Mutating a minibinder against a DUF4280 protein

The target is a DUF4280 domain-containing protein from Pseudonocardiaceae.

Target sequence: MPGLLFHAGAVLTCGHAGRAEVTNPGQIRVRVNGQPVATSAARIMVTGCPIVPPPPPCTMVDWKGVAVRVRAMGAPVLLQPTPAGPGPAICNGPPPVNPLVLSVQARVRGL

Starting minibinder sequence: SNYNYDLLVDLGGVIVNVNINVKKDSDGPDPGIKVDDKKGTITITIIADKSVKSVTVTIKNGDKTHTITITPKDKKEYTVTYDKKTDTLTQ

Structure prediction before any mutation:
């Protein structure tokens, strides 16, 4: 299934409304509309997840949806199916939930 | 080593297939790829030196297919542009 190339600068939250951010896209040589695409080597961090302990709040997003036919610097590129909506990914706070993408570039898809 | 980028680009409701294939047969820096679209055009910039043997850019719009092959030389950057209006791929 084609998906939008995910990238640094995409706007998203964890599934509990904490702020999620691509802090490292995993490479800087492949860009779409000025932004480095994110690969399976990316680091996506969460701050401000409002889950009240004792279950610990989310700190990271583990992105699962990747391209089959697009690699950047040896790693598959991360894909988002829709310009806004749940990401094919898991936020690490219990219970595990999908992140919510609020904005991502909507014109370039990978296969 | 081969690098392959199989992309779909939405140019104002028209979906254009873009394939970029980079063949590198010598040691040297990995290639850089920039894909930018605006005003009905796709601009592809390849950052590569002589260690890259070839870069083949293929654009398919409907039944029409366009191909350009670049052999990097002394320049570090090579640009090709696809224009939807004219259905042309130019270097």

All structures and binding outcomes here come from computation rather than measurement.

What happens with N4Q, which lengthens an amide in the binder's first strand that only grazes target R69, V70 and R71? The variant is about level by the score, so the starting design remains the baseline, the design on which each step builds. Q4 makes a backbone hydrogen bond with target R71, but this brings no clear gain.

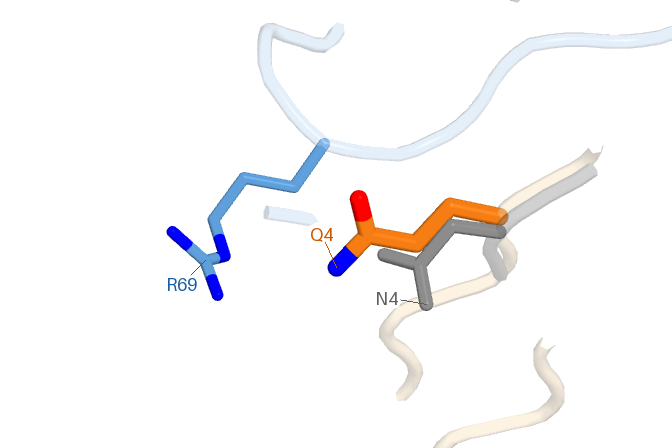
N4Q beside target R69, with the old side chain gray, the new one orange and the target's residues blue. Dashes in these pictures mark polar contacts in a single prediction; only those that persist from model to model count as bonds in the text.

How does Y5V+V9R+P31F+V35S fare? In the first strand, binder Y5 rests on target V30 and V70, and V9 on target V108. Binder loop residue P31 brushes target R29, while V35 in the third strand pairs its backbone with target R31 and N33. The result is a poorer predicted binder with no reliable placement on the target. Reduced hydrophobic packing is a plausible cause.

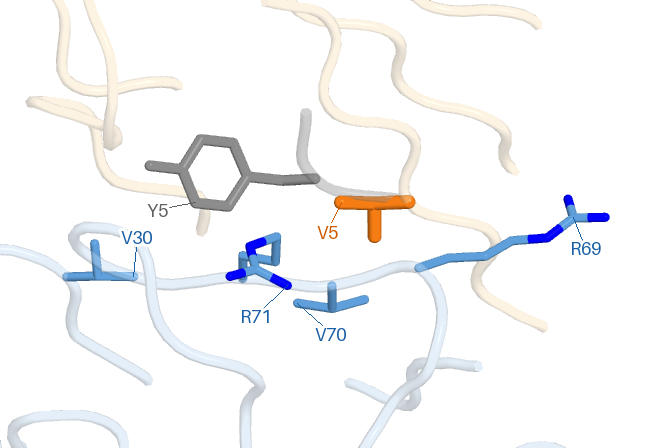
Y5V with target V30, R69, V70 and R71.

What about V9Q+D10W+P29Y+V35Y? Binder V9 touches target V108, D10 bonds backbone to backbone with target R107, loop residue P29 skims target R29, and V35 pairs with target R31 and N33. This variant is inferior by the score, and its pose is uncertain. Three new aromatic rings may be hard to accommodate, though the polar Q9 could equally be responsible.

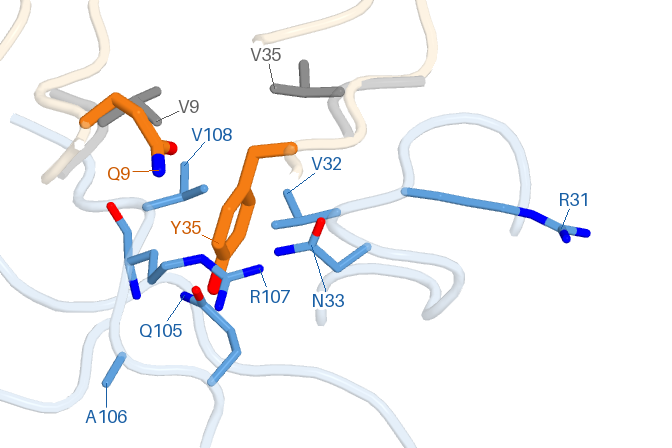
V35Y+V9Q on the baseline's pose, near target R31, V32, N33 and V108.

What does L7Y do alone, replacing a first-strand leucine that lies against target V108? It gives a poorer predicted binder whose contacts cannot be assigned with confidence. Tyrosine is longer and more rigid than leucine and ends in a hydroxyl, so it may fit this nonpolar spot less well.

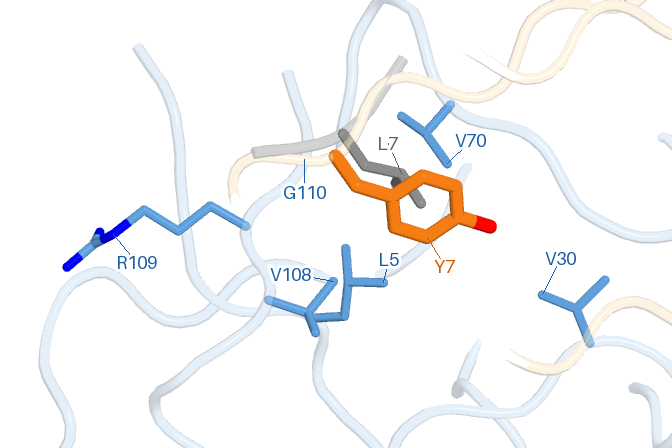
L7Y among target L5, V30, V70 and V108.

And Y5V by itself, where the binder's tyrosine covers target V30 and V70? By the score it is inferior, and no dependable complex emerges. Valine is hydrophobic and generally suits strands, but it branches close to the backbone and may be too short to reach this patch.

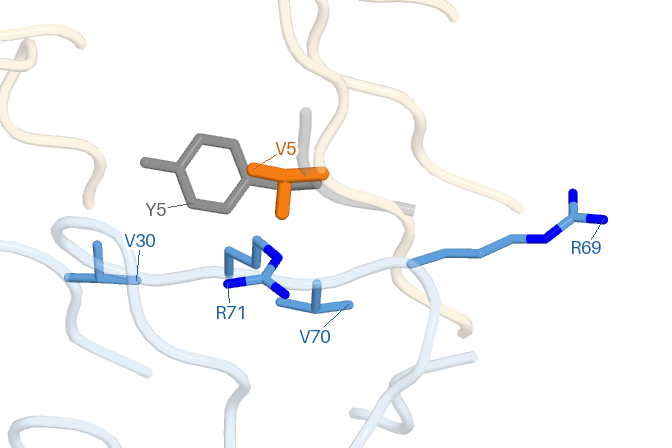
Y5V on the baseline's pose, facing target V30 and V70.

Where does L8E+S26D+G32T+V35P lead? Binder L8 leans on target P2 and pairs its backbone with target R109. Binder S26, in a loop, has no lasting contact, G32 in the third strand grazes target R29, and V35 pairs with target R31 and N33. The step yields a poorer predicted binder without a settled pose. Proline lacks the backbone NH used in strand pairing, making V35P one suspect, and the charge at binder position 8 is another.

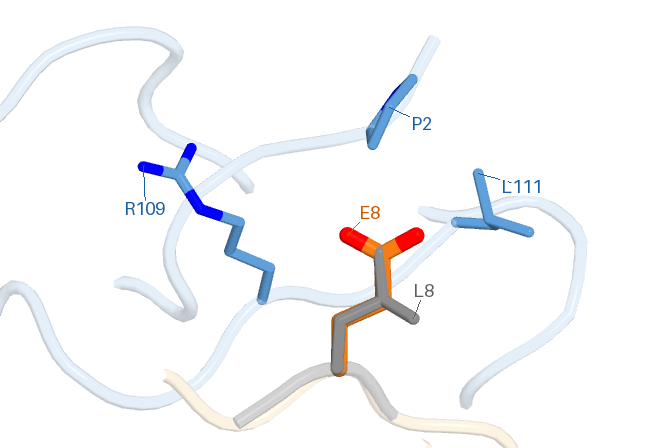
L8E with target P2, R109 and L111.

What follows from D6E+L7R+V9P+G32V? Binder D6, in the first strand, forms a salt bridge with target R69 and a backbone bond with target L111, lying against both. Binder L7 and V9 share target V108, and G32 lightly meets target R29. The variant is inferior by the score and cannot be placed reliably. Proline may disturb the strand, while arginine brings charge to a nonpolar contact.

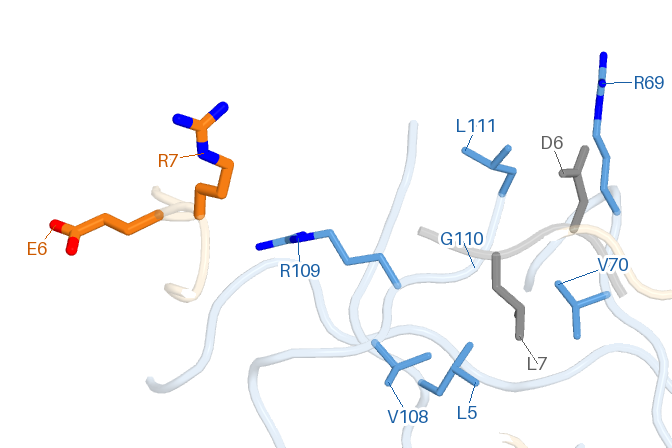
D6E+L7R on the baseline's pose, with target R69, V108 and L111.

How does V9T compare, exchanging one methyl for a hydroxyl on the side chain that meets target V108? It is a poorer predicted binder, with no trustworthy contacts to inspect. Since threonine and valine have nearly the same shape, the likely problem is polarity: burying a hydroxyl is costly unless it finds a hydrogen-bond partner.

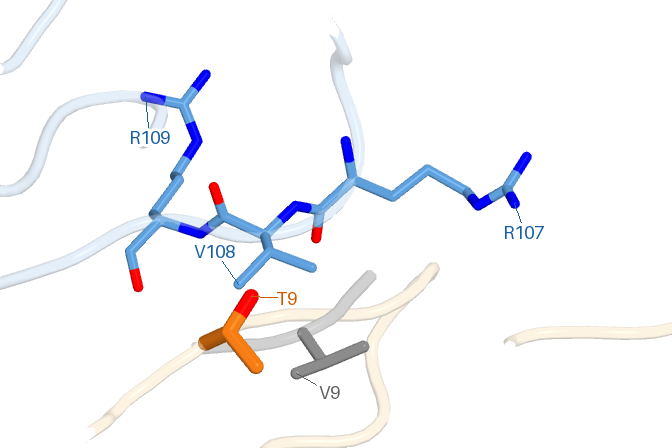
V9T on the baseline's pose, beside target R107, V108 and R109.

What comes of L7H+L8A+K34N+V35I? Binder L7 contacts target V108, and L8 contacts target P2 and R109. In the third strand, binder K34 just reaches target R31, and V35 pairs with target R31 and N33. The combination proves inferior by the score, leaving the binding geometry unresolved. Trading two neighboring leucines for a polar ring and a methyl probably removes useful hydrophobic surface.

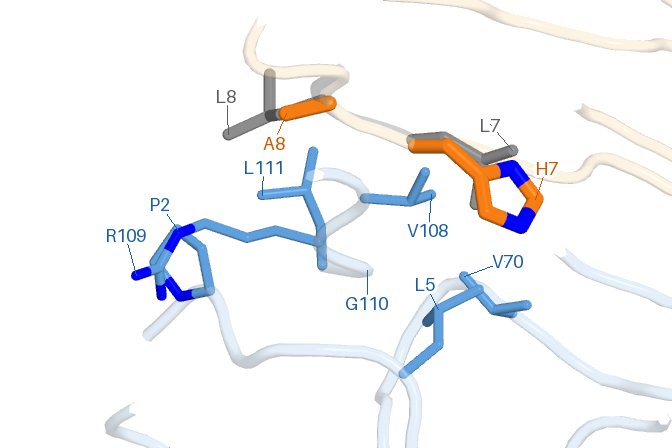
L7H+L8A on the baseline's pose, with target P2, L5, V108 and L111.

What is the effect of D6N+L7V+L8I+D30E? Binder D6 holds the salt bridge to target R69, while L7 and L8 sit on target V108 and P2, respectively. Binder loop residue D30 hydrogen-bonds through its backbone to target R29 and touches target M73. A poorer predicted binder results, with no clear pose. Each exchange is chemically modest, but the lost charge or the altered branching could spoil the fit.

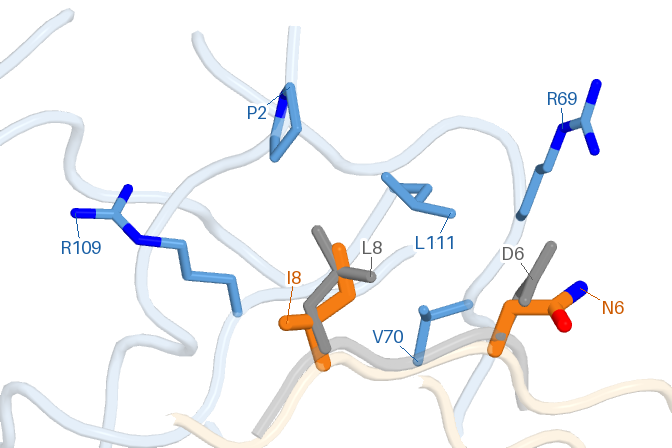
D6N+L8I on the baseline's pose, near target P2, R69 and L111.

How about D6A+L8F+V35N+D37H? Binder D6 engages target R69 and L111, L8 meets target P2 and R109, and V35 pairs with target R31 and N33. Binder D37, in the third strand, hydrogen-bonds to target N33 and forms a salt bridge with target R107. By the score this design is inferior, and its placement is doubtful. Removing both aspartates that pair with target arginines is a reasonable explanation, though neither mutation is tested alone.

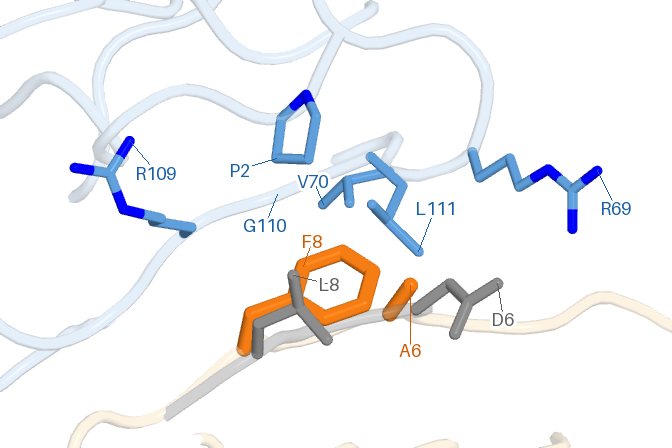
D6A+L8F on the baseline's pose, with target P2, R69, R109 and L111.

What does L7R+L8V+D10M+P31I bring? The binder's two leucines touch target V108 and P2, L8 and D10 pair with the backbone of target R109 and R107, and P31 skims target R29. It makes a poorer predicted binder that lacks a credible pose. Arginine at binder position 7 may again be mismatched with its nonpolar surroundings, but the other mutations could contribute.

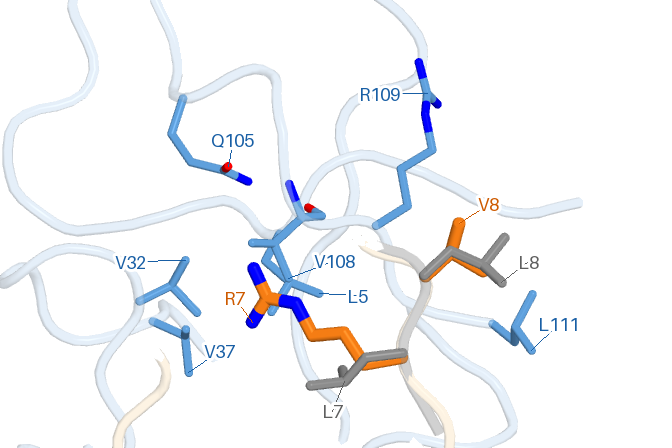
L7R+L8V on the baseline's pose, near target L5, V108, R109 and L111.

And L7R+I33V+V35I+D36A? Binder L7 rests on target V108, while in the third strand I33 lies against target V30 and pairs with target R29 and R31. Binder V35 continues that pairing, and D36 brushes target N33 and G34. This variant is inferior by the score, with an uncertain interface. Besides the charge at position 7, shortening binder I33 might loosen its packing.

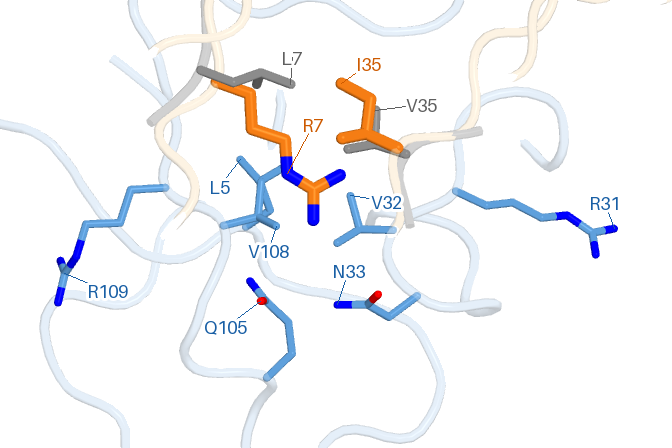
L7R+V35I on the baseline's pose, with target R31, V32, N33 and V108.

Where does Y5F+V9E+D10E+D30A stand? Binder Y5 covers target V30 and V70, V9 touches target V108, D10 pairs with target R107, and D30 meets target R29 and M73. It is a poorer predicted binder and finds no convincing pose, so the baseline is still the starting design. Given the V9T result, a carboxylate at binder position 9 is a likely liability, and little can be concluded about Y5F.

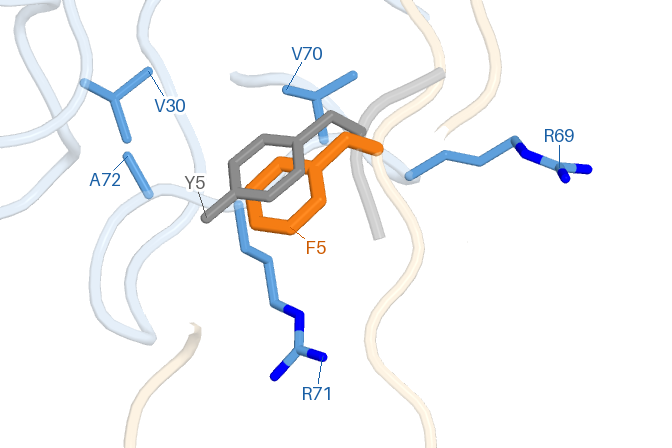
Y5F with target V30, V70 and A72.

What happens with I15T, in the binder's second strand, where isoleucine has no persistent contact with the target? The variant is a better predicted binder and becomes the baseline. T15 makes only a glancing contact with target R109, which does not explain the gain. A smaller, more polar side chain may simply suit this peripheral position.

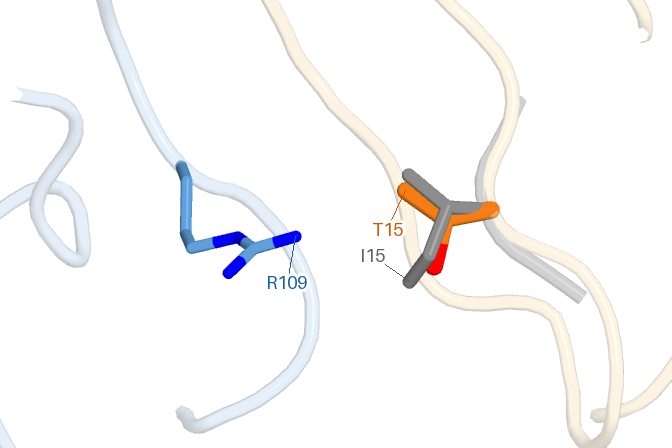
I15T beside target R109.

How does Y5N+L8M+D37E+K38L do on top of I15T? In this baseline, binder Y5 touches target V30, and L8 lies against target P2, R109 and L111 while pairing with R109. Binder D37 bonds to target N33 and R107, and its strand neighbor K38 grazes target R107. The design is far inferior by the score, with no reliable pose, and is set aside. Asparagine probably covers target V30 poorly, and the longer glutamate may misalign the polar contacts despite keeping the charge.

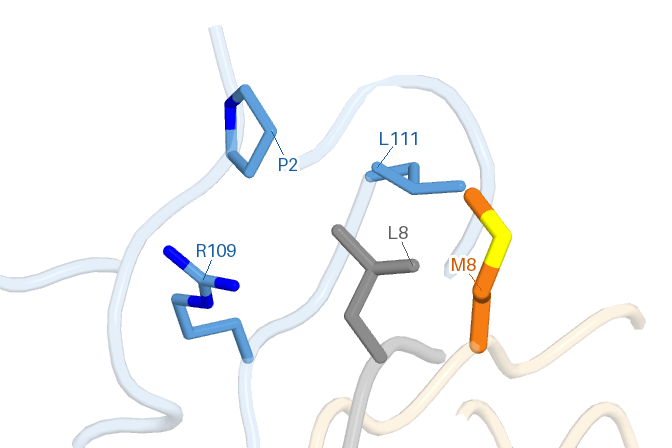
L8M on the baseline's pose, with target P2, R109 and L111.

What of Y3I+Y5L+D10N+G32D, also added to I15T? Binder Y3, in the first strand, has no steady partner, and Y5 rests on target V30. Binder D10 lies against target R107 and bonds to it through the backbone, while G32 brushes target R29. This is a far better predicted binder, and all four mutations join the baseline.

Binder I3 now packs against target V30 and M73, and binder L5 keeps the V30 contact. N10 retains backbone pairing and packing with target R107, and D32 gains a salt bridge with target R29. Elsewhere, binder N2 forms backbone bonds with target M73 and G74, while binder I33 loses its packing on target V30. The gain plausibly reflects longer backbone pairing, new hydrophobic contact and the added charge pair, but no single mutation can take the credit.

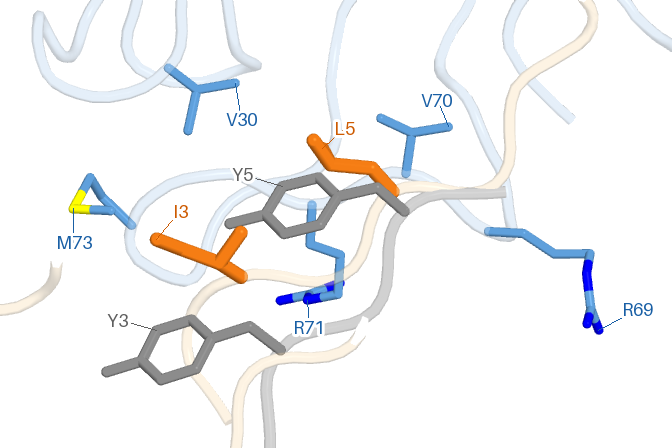
Y5L+Y3I with target V30, V70 and M73.

The best design overall carries Y3I+Y5L+D10N+I15T+G32D. It is far superior to the start by the score, and its interface is predicted with confidence.

Final sequence: SNINLDLLVNLGGVTVNVNINVKKDSDGPDPDIKVDDKKGTITITIIADKSVKSVTVTIKNGDKTHTITITPKDKKEYTVTYDKKTDTLTQ

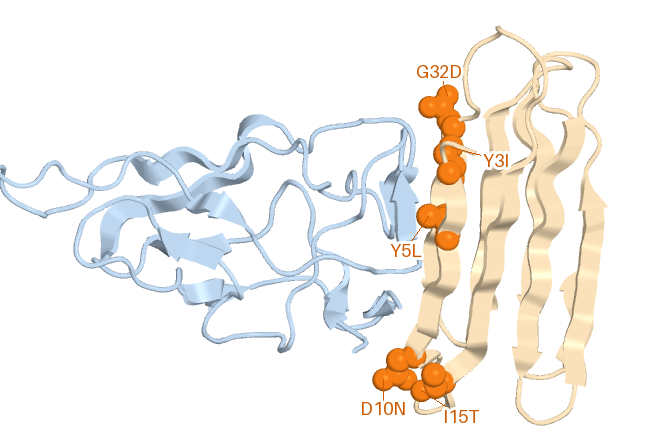
The whole final complex, with the target pale blue, the binder pale orange and the side chains that differ from the start as orange spheres.

The predictions favor a binder that pairs its backbone with the target along two stretches. Binder positions 2, 4, 6, 8 and 10 bond to the target segments R69 to G74 and R107 to L111, while binder positions 33 and 35 bond to target R29, R31 and N33.

They also favor aliphatic side chains along the first strand: binder I3 and L5 on target V30, binder L7 on target L5, V70 and V108, binder L8 on target P2, R109 and L111, and binder V9 on target V108. Around this nonpolar center, binder aspartates 6, 32 and 37 meet target R69, R29 and R107, respectively. Threonine is preferred to isoleucine at binder position 15, for reasons that remain unclear.

The clearest things to avoid in the binder, each tested alone, are short valine at position 5, bulky tyrosine at 7 and polar threonine at 9. More tentatively, because the evidence comes from combined mutations, the predictions disfavor charges at positions 7 to 9, prolines in the pairing strands and replacement of the aspartates that form salt bridges with target arginines.